# Editing a minibinder against an archaeal helix-turn-helix protein

The target is an HTH cro/C1-type domain-containing protein from Candidatus Hadarchaeia: MKPLCEIVSGQVLPTIRAMVVKDLIKRYELSQVEVAKKLGITQPAVSQYISALRGKGGLEKKLMKVVGKEIRDLSDDVASGRLSQAEVIKRYCAICSLMKKKGIFRVFQSA

The starting binder has 70 residues: SNRFSAESEEFRRIARELARELARETGRSEEELREIIEAFFEAFFDEEDVSEGELRRSLKRLVREFVPPQ

The predicted pose of the binder on its target:
């Protein structure tokens, strides 16, 4: 049984960030460089997030059903430049909390 | 093995100490980092049976990985 902190840092938060990255590219047609700038991460990290979602379409689809609105709302606010980095991180945490409340966290535990 | 509460003085002390340390590393304000550390704790470590050492290490890793320096 993995500690929750290892699951969060290694799987949950990276997946949420990857879904925001993908959403910014698809809906706002941002380049990877533009996404990197808006999220305050490197362009290689953006590329890694995109790659990490490949082959995980079932998981992504399931998560979008549960937290898709929150993902899209966060992307909208990131694209507009309205959020500080602290606010973005708090939004990631809120999304994680919602996933935990809805019981979706089990998809990240060893199955 | 310990359990920490977001409202406990033990956790508040840890959060202040980590925020100060990480502020020196990142150039971000202590208050901003404390808020982030508290958000991580509330979301992921409330009710977790974890030593103080492991809690500190985990919170620092989360900040370093997800909160870019100024």
């Amino acid at each position: 049984m993995k500690p929750l902190c290892e699951i969060v840092s290694g799987q949950v938060l990276p997946t949420i960030r990857a879904m925001v990255v993908k959403d910014l590219i698809k809906r706002y047609e941002l380049s990877q460089v533009e996404v990197a700038k808006k999220l305050g991460i490197t362009q290689p990290a953006v590329s890694q997030y995109i790659s990490a979602l490949r082959g995980k379409g079932g998981l992504e689809k399931k998560l979008m059903k549960v937290v898709g609105k929150e993902i899209r709302d966060l992307s909208d606010d990131v694209a507009s430049g309205r959020l500080s980095q602290a606010e973005v991180i708090k939004r990631y945490c809120a999304i994680c909390s919602l996933m935990k409340k809805k019981g979706i966290f089990r998809v990240f535990q060893s199955a | 093995s310990n359990r920490f509460s977001a409202e406990s003085e033990e956790f508040r002390r840890i959060a202040r100490e980590l925020a100060r340390e990480l502020a020196r590393e990142t150039g971000r304000s202590e208050e901003e980092l404390r808020e982030i550390i508290e958000a991580f704790f509330e979301a992921f470590f409330d009710e977790e049976d974890v030593s103080e050492g492991e809690l500190r290490r985990s919170l620092k890793r989360l900040v370093r990985e997800f909160v870019p320096p100024q």

The site is largely helical and draws on two stretches of the target, Leu4 to Arg17 and Gln85 to Cys96. Hydrophobic side chains lie among polar ones such as Ser9, Arg17 and Lys90. The binder meets them mainly with its second and third helices.

All structures and binding changes here are computed predictions, not measurements. Each step edits the best design so far and is compared with it.

## Step 1: Ala39→Leu + Arg61→His

Binder Ala39 rests against target Cys93, and Arg61 hydrogen-bonds to target Ser9. The pair is predicted to be damaging, and no reliable pose emerges. Leucine may crowd Cys93, or histidine may fall short of Ser9.

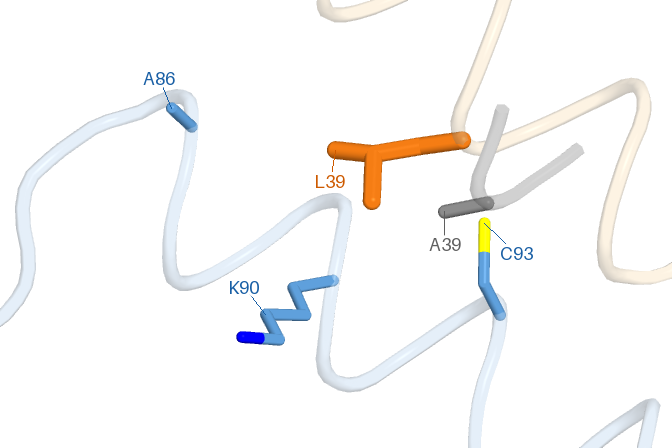
Ala39→Leu near Ala86, Lys90 and Cys93, with the old side chain gray, the new one orange and target residues blue. These views use one predicted model apiece and draw its polar contacts as dashes; only those that persist from model to model count as bonds in the text.

## Step 2: Glu35→Asp + Phe40→Tyr

Binder Glu35 forms a salt bridge with target Lys90, while Phe40 lies against target Ile89 and Cys93. This variant is a poorer predicted binder. The bridge survives and Tyr40 adds target Leu13, but Ala39 leaves Cys93. Placing a hydroxyl among hydrophobic groups may cost more than the extra packing returns.

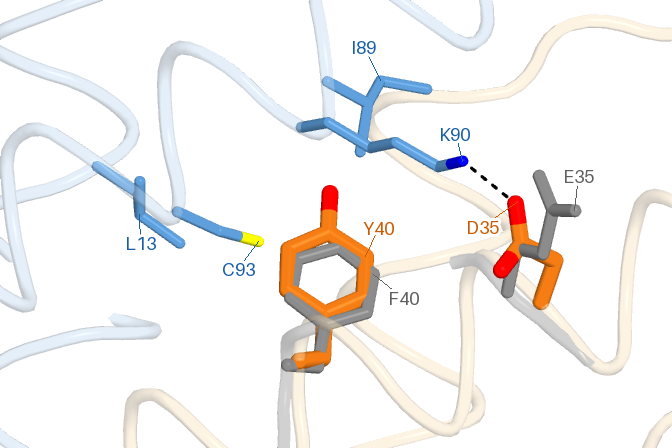
Phe40→Tyr and Glu35→Asp with target Leu13, Ile89, Lys90 and Cys93.

## Step 3: Ala39→His + Arg61→Lys

The binder's contacts with target Cys93 (Ala39) and Ser9 (Arg61) are edited again. The result is a predicted loss, with the binder's placement uncertain. As in step 1, position 39 grows and position 61 shortens, and either could be responsible.

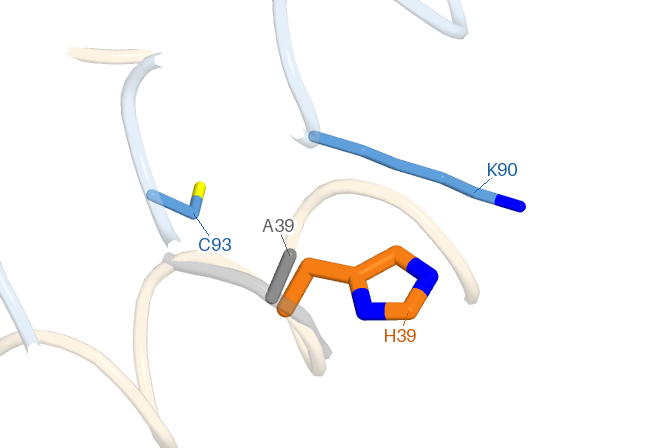
Ala39→His beside target Lys90 and Cys93.

## Step 4: Phe40→Trp + Glu48→Val

Phe40 covers target Ile89 and Cys93, and binder Glu48 touches target Leu4. A large predicted loss follows, without a dependable pose. Tryptophan may be too bulky here, while valine gives up glutamate's reach and polarity.

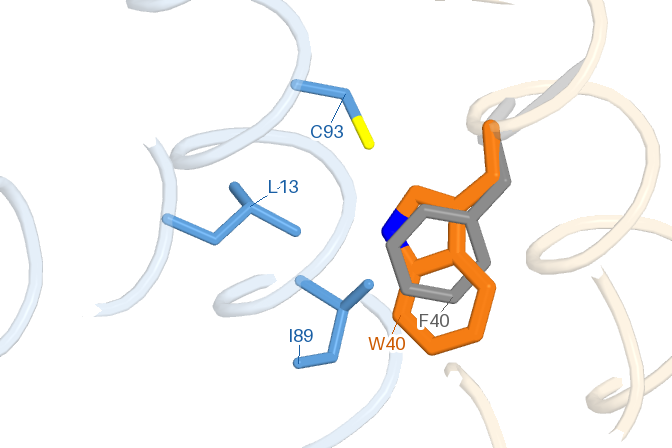
Phe40→Trp, laid onto the earlier design's pose, with target Leu13, Ile89 and Cys93.

## Step 5: Glu32→Leu + Leu62→Gly

Binder Glu32 sits against target Ala86, and Leu62 against target Ser9. Together the edits are predicted to be damaging, and the docking becomes uncertain. Glycine removes a packing side chain and may loosen the third helix.

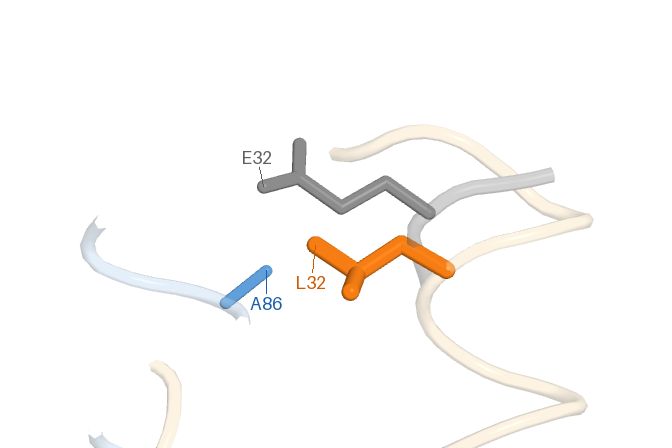
Glu32→Leu next to target Ala86.

## Step 6: Phe40→Tyr + Phe66→Leu

Phe40 contacts target Ile89 and Cys93. Binder Phe66 spans target Leu13, Pro14 and Arg17, with a backbone hydrogen bond to the last. The variant is a poorer predicted binder and lacks a trustworthy pose. Leucine probably covers less of this patch than a ring, though Tyr40 may share the blame.

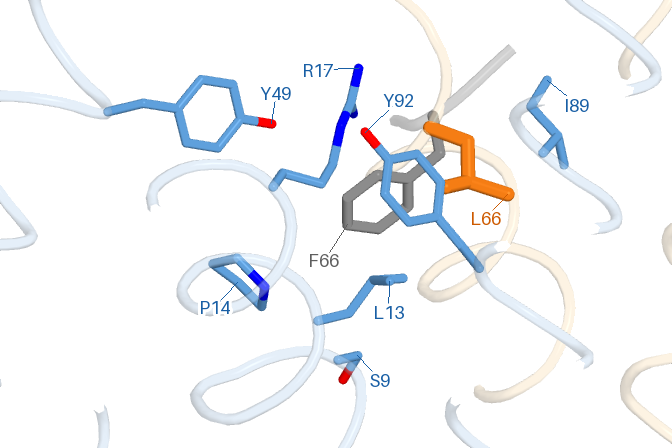
Phe66→Leu among target residues including Leu13, Pro14 and Arg17.

## Step 7: Glu35→Lys + Leu62→Met

Glu35 pairs with target Lys90, and Leu62 leans on target Ser9. These edits are predicted to be severely damaging, leaving no clear pose. The charge reversal plausibly turns attraction to Lys90 into repulsion, although methionine's share is unknown.

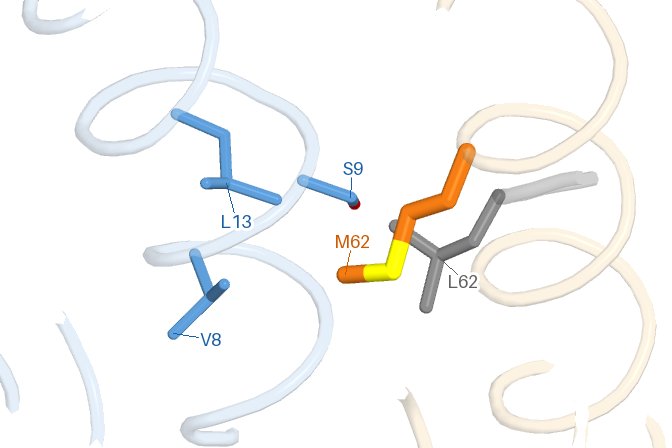
Leu62→Met with target Val8, Ser9 and Leu13.

## Step 8: Ala39→Thr + Val67→Ser

Ala39 touches target Cys93, and Val67, in the binder's tail, touches target Ile89. The outcome is a predicted loss, with no convincing placement. Both edits bring hydroxyls to nonpolar contacts, which may be a poor trade.

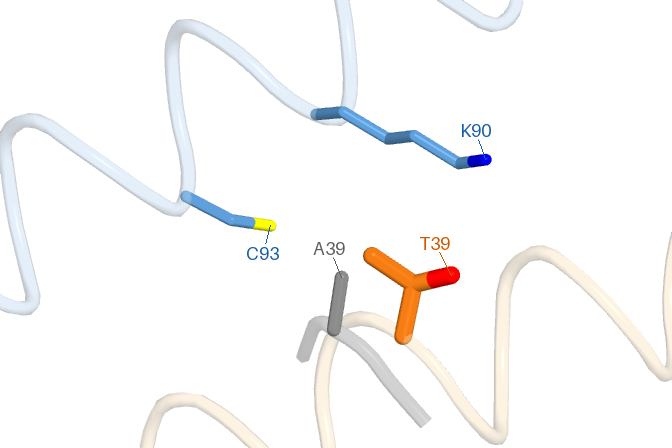
Ala39→Thr near target Lys90 and Cys93.

## Step 9: Ile36→Val + Phe40→Pro

Binder Ile36 meets target Ala86, a helical turn from Phe40 on target Ile89 and Cys93. Predicted binding weakens, and the pose is unresolved. Proline removes the ring and likely disturbs the second helix.

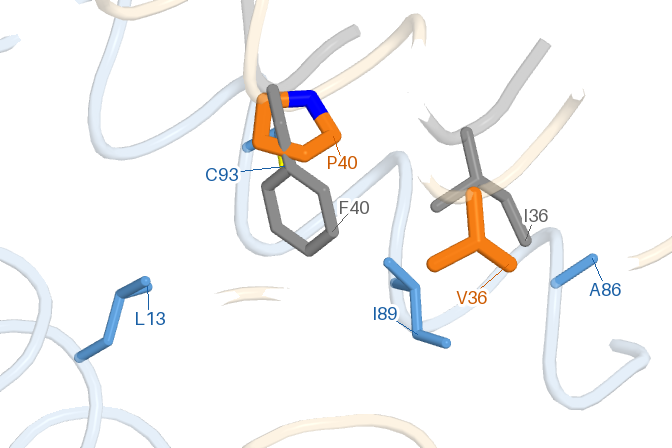
Phe40→Pro and Ile36→Val with target Leu13, Ala86, Ile89 and Cys93.

## Step 10: Glu54→Ser

Glu54, in the binder's third helix, has no stable contact with the target. The edit is predicted to be advantageous and is carried forward. Ser54 has no stable partner either, but binder Glu42 and Phe45 gain backbone hydrogen bonds to target Lys100. The effect seems indirect, and the contacts do not reveal its cause.

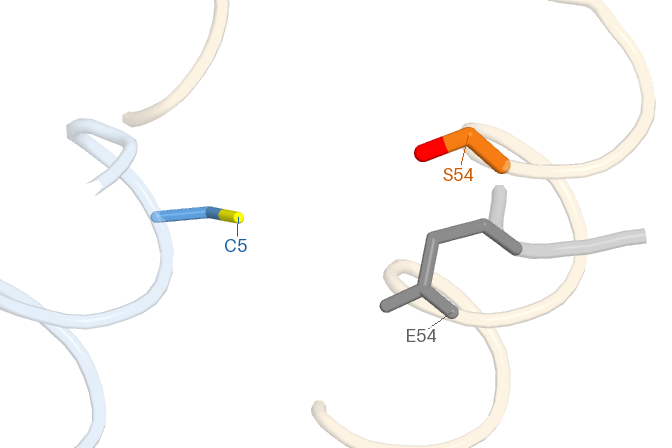
Glu54→Ser with target Cys5.

## Step 11: Phe40→Tyr + Phe45→Ile

Phe40 lies on target Ile89 and Cys93. Binder Phe45 touches target Cys5 and makes a backbone hydrogen bond to Lys100. This is a much poorer predicted binder, with no reliable pose. Isoleucine may fit Cys5 less well than a flat ring, but every Tyr40 variant so far has also lost ground.

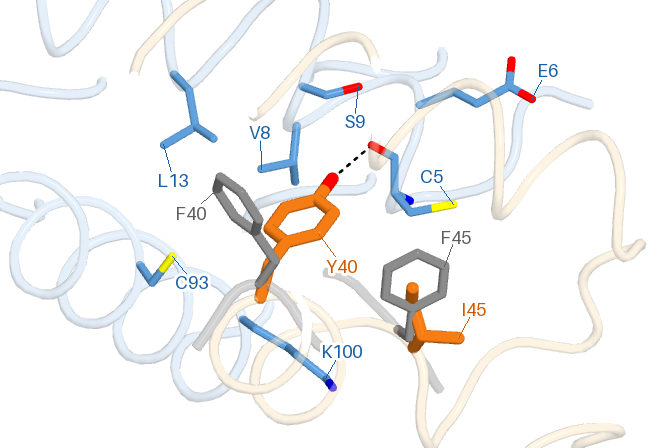
Phe40→Tyr and Phe45→Ile with target residues including Cys5, Leu13, Cys93 and Lys100.

## Step 12: Phe44→Val + Ser58→Gly

Binder Phe44 contacts target Cys5, Val8, Leu13 and Cys96, while Ser58 only grazes Cys5. The pair gives a predicted gain and is kept.

Val44 retains just Cys5, and Gly58 has no lasting contact. However, Phe40 reaches target Leu13, Phe66 regains its backbone bond to target Arg17, and Asp46 replaces Phe45 in bonding to target Lys100. Smaller side chains may let the helices settle better.

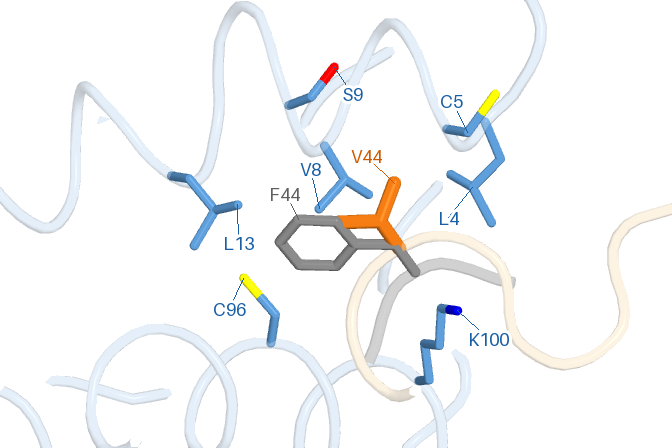
Phe44→Val with target residues including Cys5, Val8, Leu13 and Cys96.

## Step 13: Ala39→Gly + Glu65→Ile

Ala39 rests on target Cys93, and binder Glu65 brushes target Pro14 and Arg17. The predicted loss is large.

Ile65 packs against target Ser9, Leu13 and Pro14 and makes a backbone bond to Arg17. Yet Gly39 hardly reaches Cys93, and binder residues 32, 35 and 36 lose target Ala86 and Lys90. Glycine may weaken the helix, while isoleucine removes a charge complementary to Arg17.

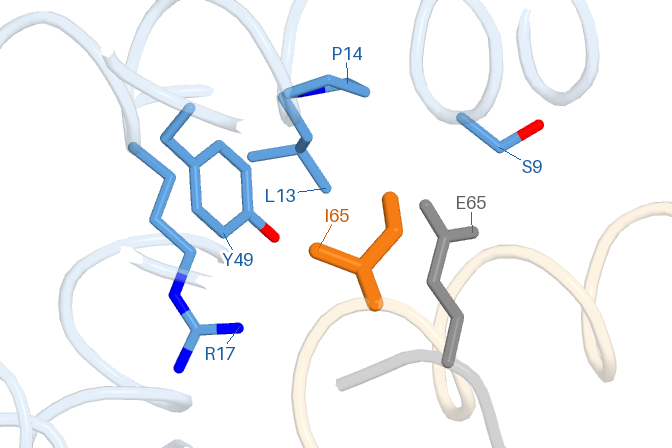
Glu65→Ile with target Ser9, Leu13, Pro14, Arg17 and Tyr49.

## Step 14: Val44→Phe + Glu48→Pro

Val44 touches target Cys5, and Glu48 lightly meets target Leu4 and Cys5. The combination is predicted to be strongly damaging. Phe44 reaches target Leu4, Val8, Cys93 and Cys96, but Pro48 holds no contact and Asp46 loses its bond to target Lys100. Either the ring or the proline could displace the loop between them.

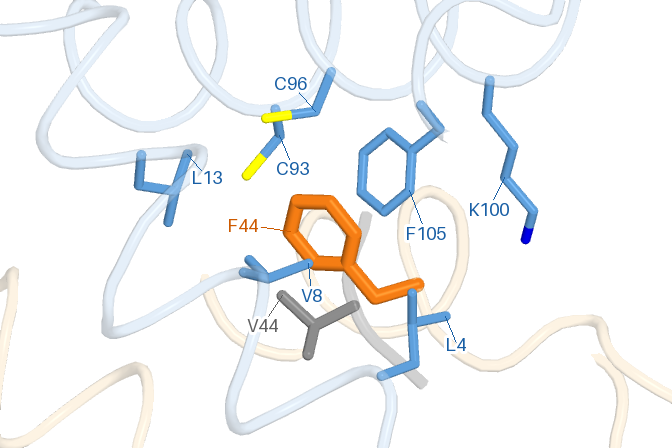
Val44→Phe with target residues including Leu4, Val8, Cys93, Cys96 and Lys100.

## Step 15: Asn2→Phe + Val44→Phe

Binder Asn2 has no regular target partner, and Val44 contacts target Cys5. A much poorer predicted binder results. Phe2 stays off the interface, Phe44 meets target Val8, Cys93 and Cys96, and the Asp46 bond to target Lys100 disappears again. The repetition implicates bulk at 44 in this background, although that edit is never tested alone.

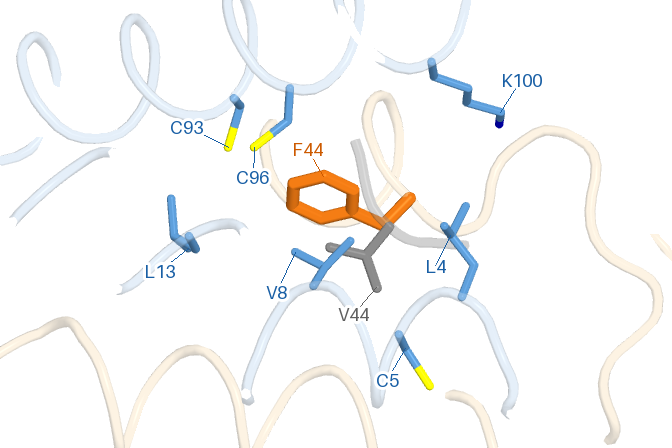
Val44→Phe with target residues including Cys5, Val8, Cys93, Cys96 and Lys100.

## Step 16: Ala43→Tyr + Phe45→Trp

Binder Ala43 touches target Cys93 and makes a backbone bond to Lys100, while Phe45 lies on target Cys5. The change is predicted to be damaging.

Tyr43 adds target Ala94 and Ser97, Trp45 keeps Cys5, and Asp46 trades its backbone bond with Lys100 for a salt bridge. Meanwhile Glu32 leaves target Ala86 and Ala39 leaves Cys93, suggesting that added bulk levers the second helix away.

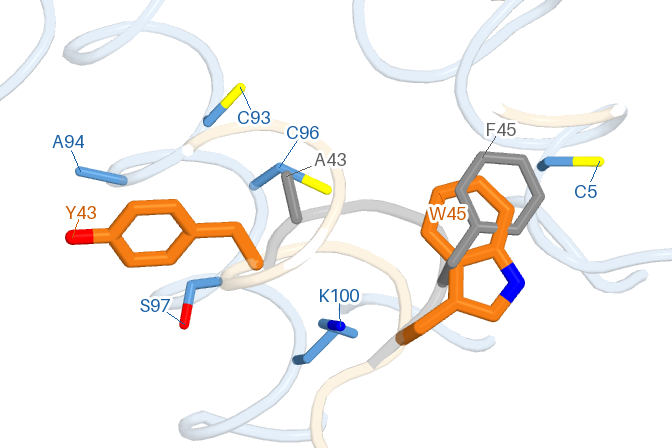
Ala43→Tyr and Phe45→Trp with target residues including Cys5, Cys93, Ala94 and Ser97.

## Step 17: Glu32→Leu + Val67→Phe

Glu32 contacts target Ala86, and Val67 contacts target Ile89. This variant is a better predicted binder and is retained.

The pose shifts. Phe67 stays on Ile89 and Leu32 has no steady partner. Phe40 and Val44 reach target Cys96, and Ala43 gains a backbone bond to target Ser97. Binder Arg28, Glu35 and Ile36 let go of target Gln85, Lys90 and Ala86, respectively. The larger ring may favor this seating, but the two edits cannot be separated.

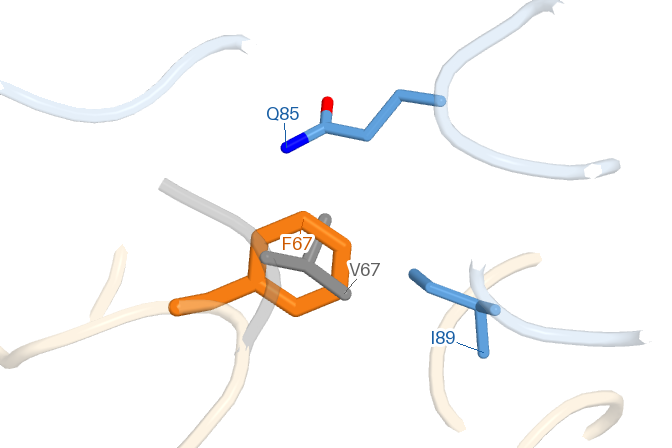
Val67→Phe with target Gln85 and Ile89.

## The final design

The best design overall carries Glu32→Leu + Phe44→Val + Glu54→Ser + Ser58→Gly + Val67→Phe: SNRFSAESEEFRRIARELARELARETGRSEELLREIIEAFFEAVFDEEDVSEGSLRRGLKRLVREFFPPQ

It is a far better predicted binder than the start, and its interface is modelled with confidence.

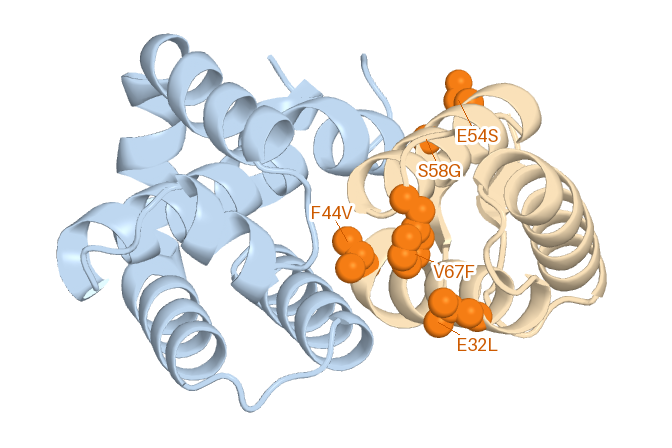
The final complex, with the target pale blue, the binder pale orange and side chains that differ from the start as orange spheres.

## What this target wants

The predictions favor a hydrophobic center built around phenylalanines. Binder Phe40 covers target Tyr92, Cys93 and Cys96, and Phe45 covers Leu4, Cys5 and Val8. Phe66 spans target Leu13, Arg17, Ile89 and Tyr92, with Ile36 and Phe67 also on Ile89.

Small side chains appear to suit binder positions 39, 43, 44 and 58. In the final model, Ala43 makes a backbone hydrogen bond to target Ser97, Val44 and Asp46 to Lys100, and Gly58 to Ser9.

Polar residues complete the rim. Binder Glu48 hydrogen-bonds to the target backbone at Leu4 and Cys5, Ser54 and Arg57 engage target Glu6, Arg61 lies against target Ser9, and Glu65 pairs with target Arg17.

The predictions discourage replacing Ala39 or the rings at 40, 45 and 66, adding bulk at 43 or 44, and removing the glutamates at 48 or 65. These cautions rest on paired edits, so each is provisional. Extra contacts at one position repeatedly accompany predicted losses, so judge an edit by how the whole binder sits.